# Side-chain recognition between a minibinder and bis(5'-nucleosyl)-tetraphosphatase

The target is bis(5'-nucleosyl)-tetraphosphatase [asymmetrical].

Target sequence: MTTRSRSTDALVREYCAGVVLYSGEGENRRYLILRHRNGGHWSLPKGHIEPGESEEEAALREMREETGICHVEIVPGFRAASHYSFSRRGVPVEKEVVYFLGRTEETDVRLSKEHADWRWAEYDEALRTLTYDDTRQVLRQAEEWLKSS

Starting binder sequence: QFNLGSLSAKEWKGFYKYVLKNGSPEAVELFSKLYEGDNENIWRELYEKHKEYLKKYYELYKKAQQ

Backbone model:
Amino acid sequence: MTTRSRSTDALVREYCAGVVLYSGEGENRRYLILRHRNGGHWSLPKGHIEPGESEEEAALREMREETGICHVEIVPGFRAASHYSFSRRGVPVEKEVVYFLGRTEETDVRLSKEHADWRWAEYDEALRTLTYDDTRQVLRQAEEWLKSS
Amino acid sequence: QFNLGSLSAKEWKGFYKYVLKNGSPEAVELFSKLYEGDNENIWRELYEKHKEYLKKYYELYKKAQQ
């Protein structure tokens, strides 16, 4: 992955990883969603993949850094992606976030300074609360995976 | 579909300059935040809120190039 921008006709690509993290089973299943401090939007835990990291390593590191949650059991076979674009100081950026699906029994959250709030929300509430449709689509995929597994 | 974030840097700059010259004060303010800003979350919020307005200006910009 490269984050380096170029001069004319530059397009920066950013590559991130995160986890759709849940706790509980069946009707008691709750998904972790986070509220960003500035702007107040709700999203899933994620962050940039660093040189030398696998996607899974980055996702788990970002989970620890953002929430303090260290014991996550990755559900085999689930991998979903979201894509979106924005501009940074006149340079277009295309961003891909790869999500794994994980389970935890650690529900105590210790937020980094980047986030103002968190919620362990059941599926319908999580869908209603997440701000962006690309993230909601990832959550739908995770719920369907869990129901069919 | 119109996707502002997928424009090349040259196209985006040309579009921004068009709006600076021809846009309403409100358009100039919005586009300055989109072009000059460096916070992706603010960018996404503004883009989604104003998507049709942005598309309208983009169509005007493209027409002006003809």

All structures here, and all gains or losses in binding, are computed rather than measured.

## Helix 3 and the turn leading into it

The first mutant, E40K in the binder's helix 3, is predicted to destabilize the complex severely compared with the starting design, which serves as the baseline. Binder Glu40 lies against target Tyr84, Phe86 and Lys95, forming a hydrogen bond with the tyrosine and a salt bridge with the lysine. With Lys40, the binder cannot be placed reliably. Reversing the charge might relieve repulsion from nearby target Glu14, but it probably costs more by setting a positive group beside Lys95.

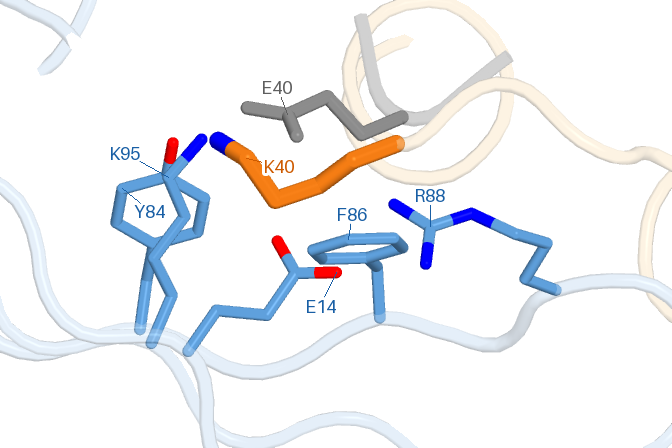
E40K laid onto the earlier design's pose, with the old side chain in gray, the new one in orange, and target Glu14, Tyr84, Phe86, Arg88 and Lys95 in blue. These views use one predicted model apiece and draw its polar contacts as dashes; a bond that most other predictions lack is treated as absent in the text.

Y35K, in helix 2, is also predicted to be strongly deleterious. Binder Tyr35 rests against target Gly90, and their backbones share a hydrogen bond. The mutant has no well-defined binding geometry. Lysine has the same backbone groups, so the likely fault is the exchange of a flat aromatic ring for a flexible, charged chain.

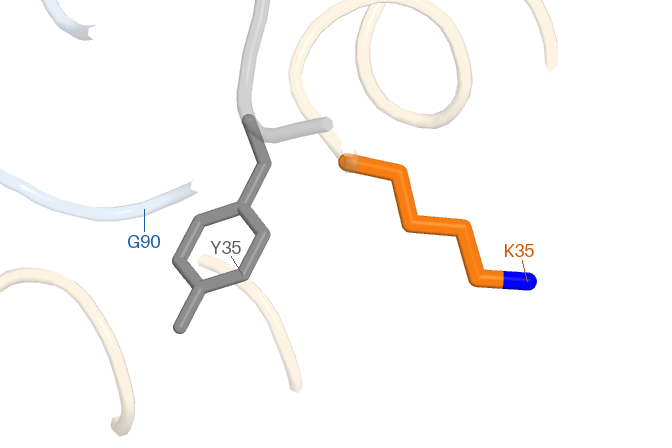
Y35K laid onto the earlier design's pose, with target Gly90.

The loop substitution D38E is predicted to be neutral, and the baseline keeps Asp38. Both acids touch target Arg89 and form a salt bridge with it. Glu38 adds a backbone hydrogen bond with target Arg88, which also gains a salt bridge to binder Glu40, yet these additions bring no clear benefit. The position seems to accept a carboxylate on either length of side chain.

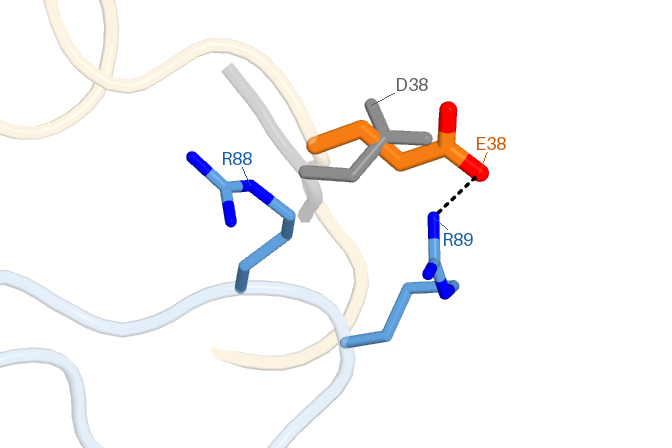
D38E with target Arg88 and Arg89.

A large destabilization is predicted for R44K, in helix 3. Binder Arg44 lies against target Tyr84 and Tyr132 while forming a salt bridge with Asp134. Lysine preserves the charge, but the mutant's placement becomes uncertain. Positive charge alone therefore appears insufficient: arginine's flat guanidinium group can cover aromatic surfaces and engage a carboxylate in ways that lysine's amine cannot.

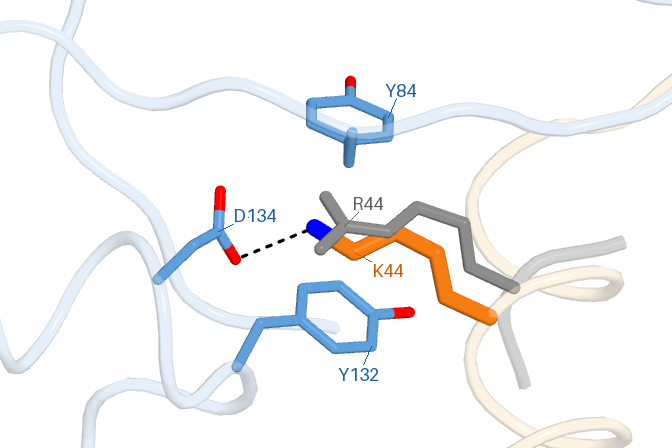
R44K with target Tyr84, Tyr132 and Asp134.

Back in the binder's loop, D38W is predicted to be deleterious. Trp38 makes a backbone hydrogen bond with target Arg88, and binder Asn41 gains a hydrogen bond to target His36, but the salt bridge and close contact with Arg89 disappear. Since glutamate is tolerated here, the missing negative charge is a plausible cause.

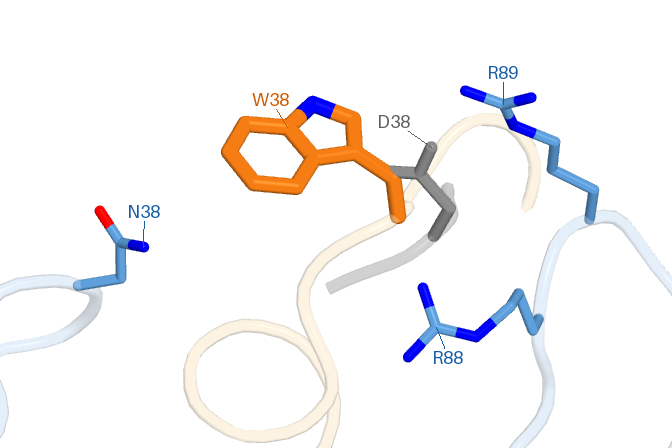
D38W with target Asn38, Arg88 and Arg89.

## The target's loop and its neighbouring strands

Y35F removes only a hydroxyl group from the binder, and it is predicted to destabilize the complex. Phe35 keeps both the backbone hydrogen bond and the packing with target Gly90, so the contacts do not explain the loss. The hydroxyl may matter to the binder's own structure or solvation, though this is conjecture.

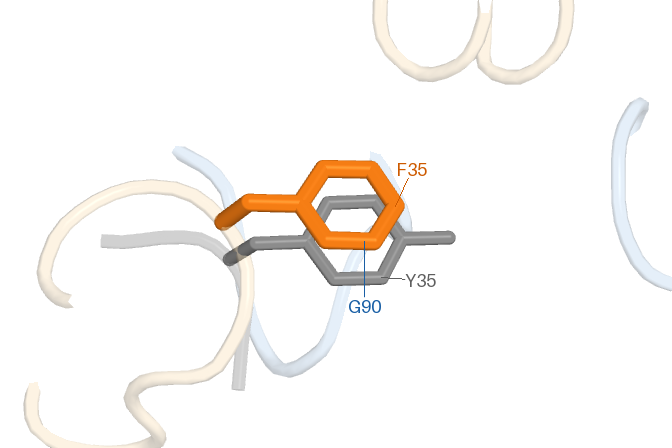
Y35F with target Gly90.

In the binder's loop, G37N is predicted to be deleterious as well. Gly37 forms a main-chain hydrogen bond with the backbone of target Arg89, whereas the asparagine mutant yields no dependable arrangement of the two proteins. This particular side chain may disturb the loop shape that presents the backbone to the target.

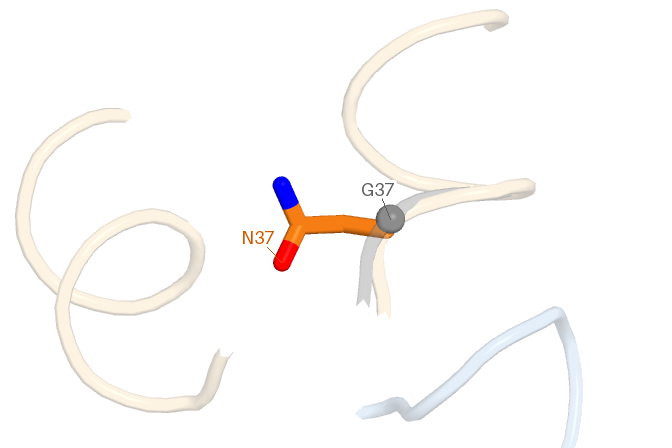
G37N, with no target residue close enough to be drawn.

The helix 3 mutant E40V is predicted to destabilize the complex greatly. Valine can supply neither the hydrogen bond to target Tyr84 nor the salt bridge to Lys95, and the model no longer settles on a bound position. Although target Phe86 is close, a small hydrophobic group seems a poor replacement for the acid. Valine's branching also makes it less suited to a helix.

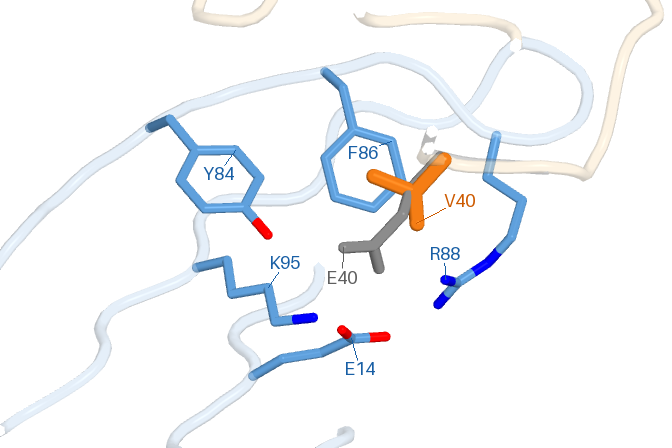
E40V with target Glu14, Tyr84, Phe86, Arg88 and Lys95.

With E40Y, the prediction is again strongly deleterious. A tyrosine could in principle meet the rings of target Tyr84 and Phe86 and still offer a hydrogen bond, but no trustworthy complex emerges. It is bulkier than glutamate and has no charge to pair with Lys95, and either difference could contribute.

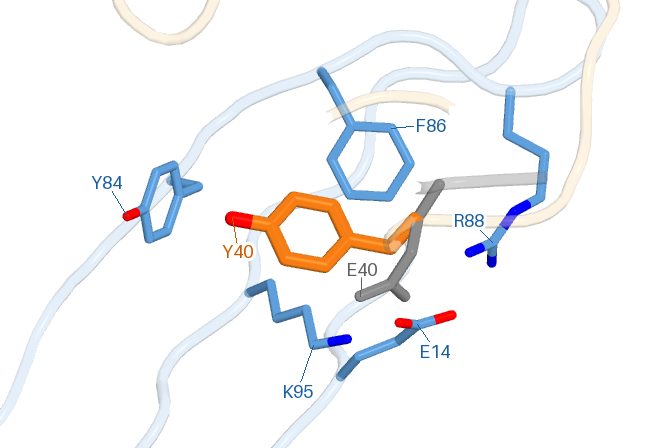
E40Y with target Glu14, Tyr84, Phe86, Arg88 and Lys95.

Y35H, in helix 2, is predicted to destabilize the complex, leaving the starting design as the baseline. The mutant's docking is too uncertain to show whether the contacts with target Gly90 survive. Histidine and phenylalanine both cost less than lysine here, which suggests that an aromatic ring does part of tyrosine's job.

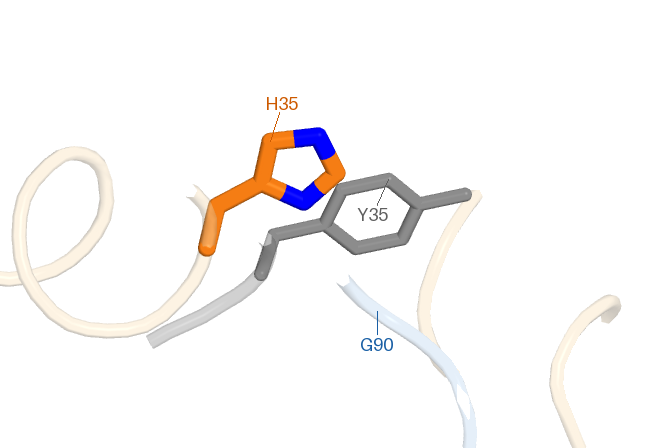
Y35H with target Gly90.

## Helix 1 and the surface around target Ser87

W12Q, in helix 1, is predicted to be beneficial, and this mutant becomes the baseline. Binder Trp12 hydrogen-bonds to target Ser87 and leans against Ser87 and Gly90. Gln12 keeps a hydrogen bond to Ser87 and gives up the packing. Elsewhere, binder Ser6 gains a hydrogen bond to target Ser85, while binder Asn41 trades its backbone hydrogen bond with target Tyr132 for a hydrogen bond and close contact with His36. One reading is that a slimmer polar side chain satisfies Ser87 while letting the binder sit more comfortably along the target's strand.

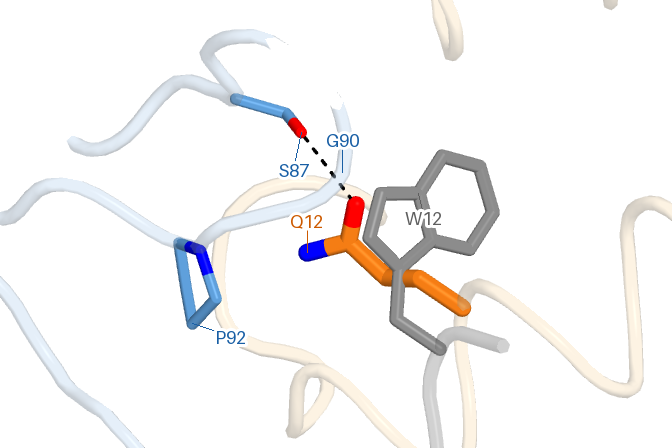
W12Q with target Ser87, Gly90 and Pro92.

On this new baseline, E40N is predicted to be highly deleterious. The binder loses its well-defined position, so the links from helix 3 to target Tyr84, Phe86 and Lys95 can no longer be traced. Asparagine can form hydrogen bonds, but it is shorter than glutamate and uncharged. Together with the lysine, valine and tyrosine mutants, it points to a need for a carboxylate within reach of Tyr84 and Lys95.

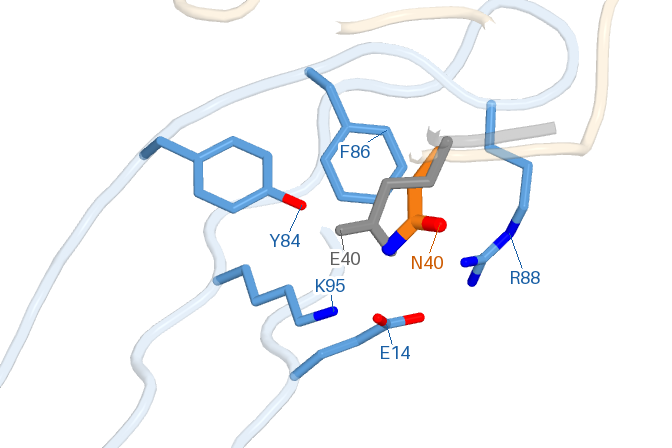
E40N with target Glu14, Tyr84, Phe86, Arg88 and Lys95.

A less stable complex is predicted for the loop mutant D38L. In the current baseline, binder Asp38 touches target Arg88 and Arg89 and forms a salt bridge with the latter. Leu38 retains only the packing against Arg89. As with tryptophan, hydrophobic bulk apparently fails to replace an acid beside this positively charged loop.

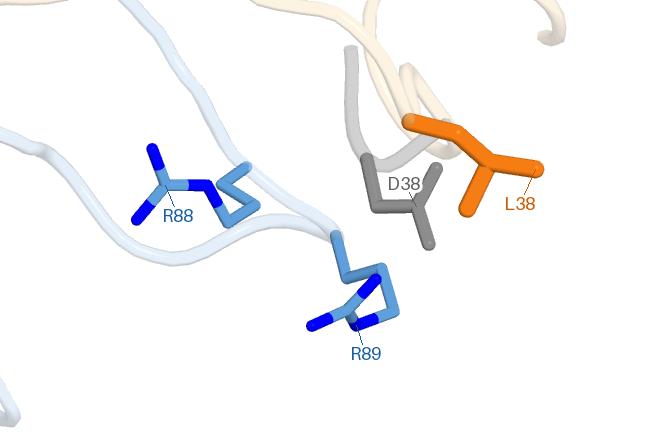
D38L with target Arg88 and Arg89.

W43T, in helix 3, is predicted to destabilize the complex sharply. Binder Trp43 covers target Phe86 and Ser87, and with threonine no convincing binding mode remains. The small, branched side chain probably cannot replace the broad surface of the indole ring, and it may also support the helix less well. The contrast with Trp12 shows that tryptophans touching the same target strand can differ widely in importance.

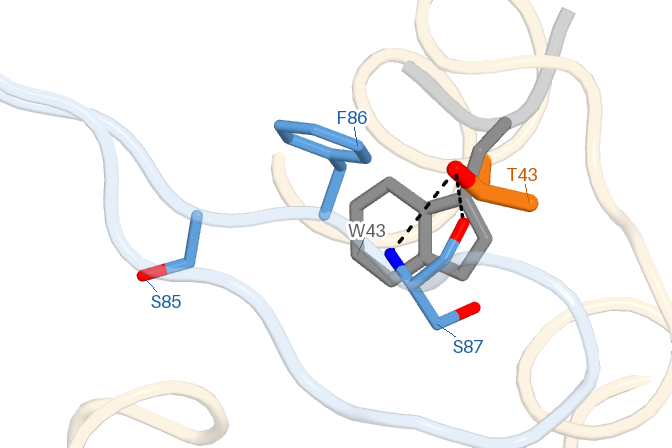
W43T with target Ser85, Phe86 and Ser87.

## The binder's loop and the start of helix 3

G37S is predicted to stabilize the complex, and it joins W12Q in the baseline. Binder Ser37 makes the same backbone hydrogen bond with target Arg89 as glycine does, and no new contact at this position accounts for the gain. Serine may restrict the loop's flexibility while remaining small enough to fit where the larger asparagine is unfavorable.

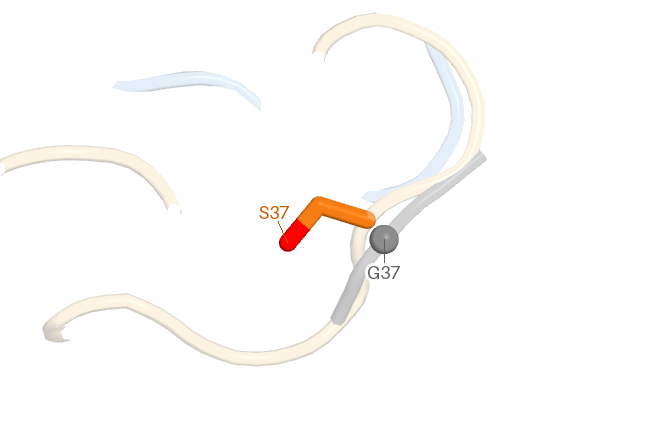
G37S, with no target residue near enough to be shown.

The helix 3 substitution N41D is predicted to be neutral and is not carried forward. In this baseline, binder Asn41 simply rests against target His41, and Asp41 does the same. The two side chains are similar in size and shape, which may matter more to this contact than their charge.

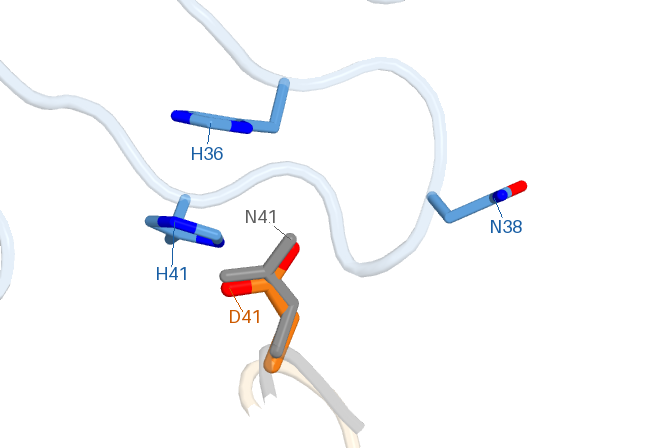
N41D with target His36, Asn38 and His41.

## The interface as a whole

The best design overall carries W12Q and G37S. It is predicted to form a far more stable complex than the starting design, and its interface is modelled with confidence.

Final binder sequence: QFNLGSLSAKEQKGFYKYVLKNGSPEAVELFSKLYESDNENIWRELYEKHKEYLKKYYELYKKAQQ

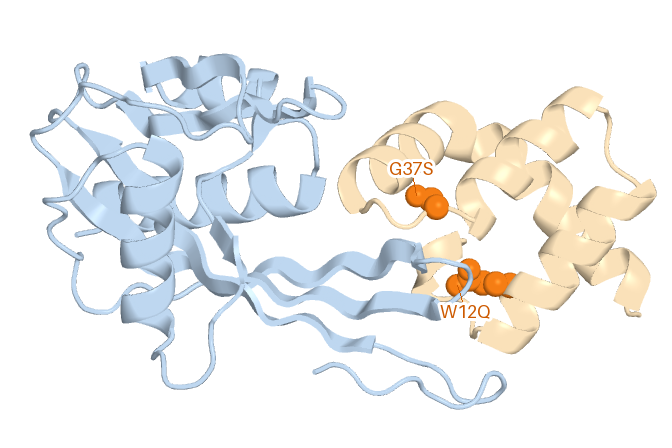
The whole final complex, with the target in pale blue, the binder in pale orange, and the side chains changed by W12Q and G37S as orange spheres.

The predictions favor a binder anchored by helix 3. They call for glutamate at position 40 to meet target Tyr84 and Lys95, tryptophan at 43 to cover Phe86 and Ser87, and arginine at 44 to lie against Tyr84 and Tyr132 while pairing with Asp134. Every replacement tried at these positions carries a large predicted cost, even lysine for arginine. Position 41 accepts asparagine or aspartate. Binder Glu45 and Glu48 also touch target Gly39 and Tyr132, respectively, in the final model, but their importance is untested.

Facing the target's Arg89 and Gly90, the predictions favor tyrosine at binder position 35, a small serine at 37, and either acid at 38. Along the target's strand, they prefer glutamine to tryptophan at position 12 as the partner for Ser87, with binder Ser6 hydrogen-bonded to Ser85 nearby. They argue against removing the negative charge at 38 or 40, shrinking Trp43 to threonine, placing asparagine at 37, or assuming that a close chemical relative can stand in for Tyr35 or Arg44.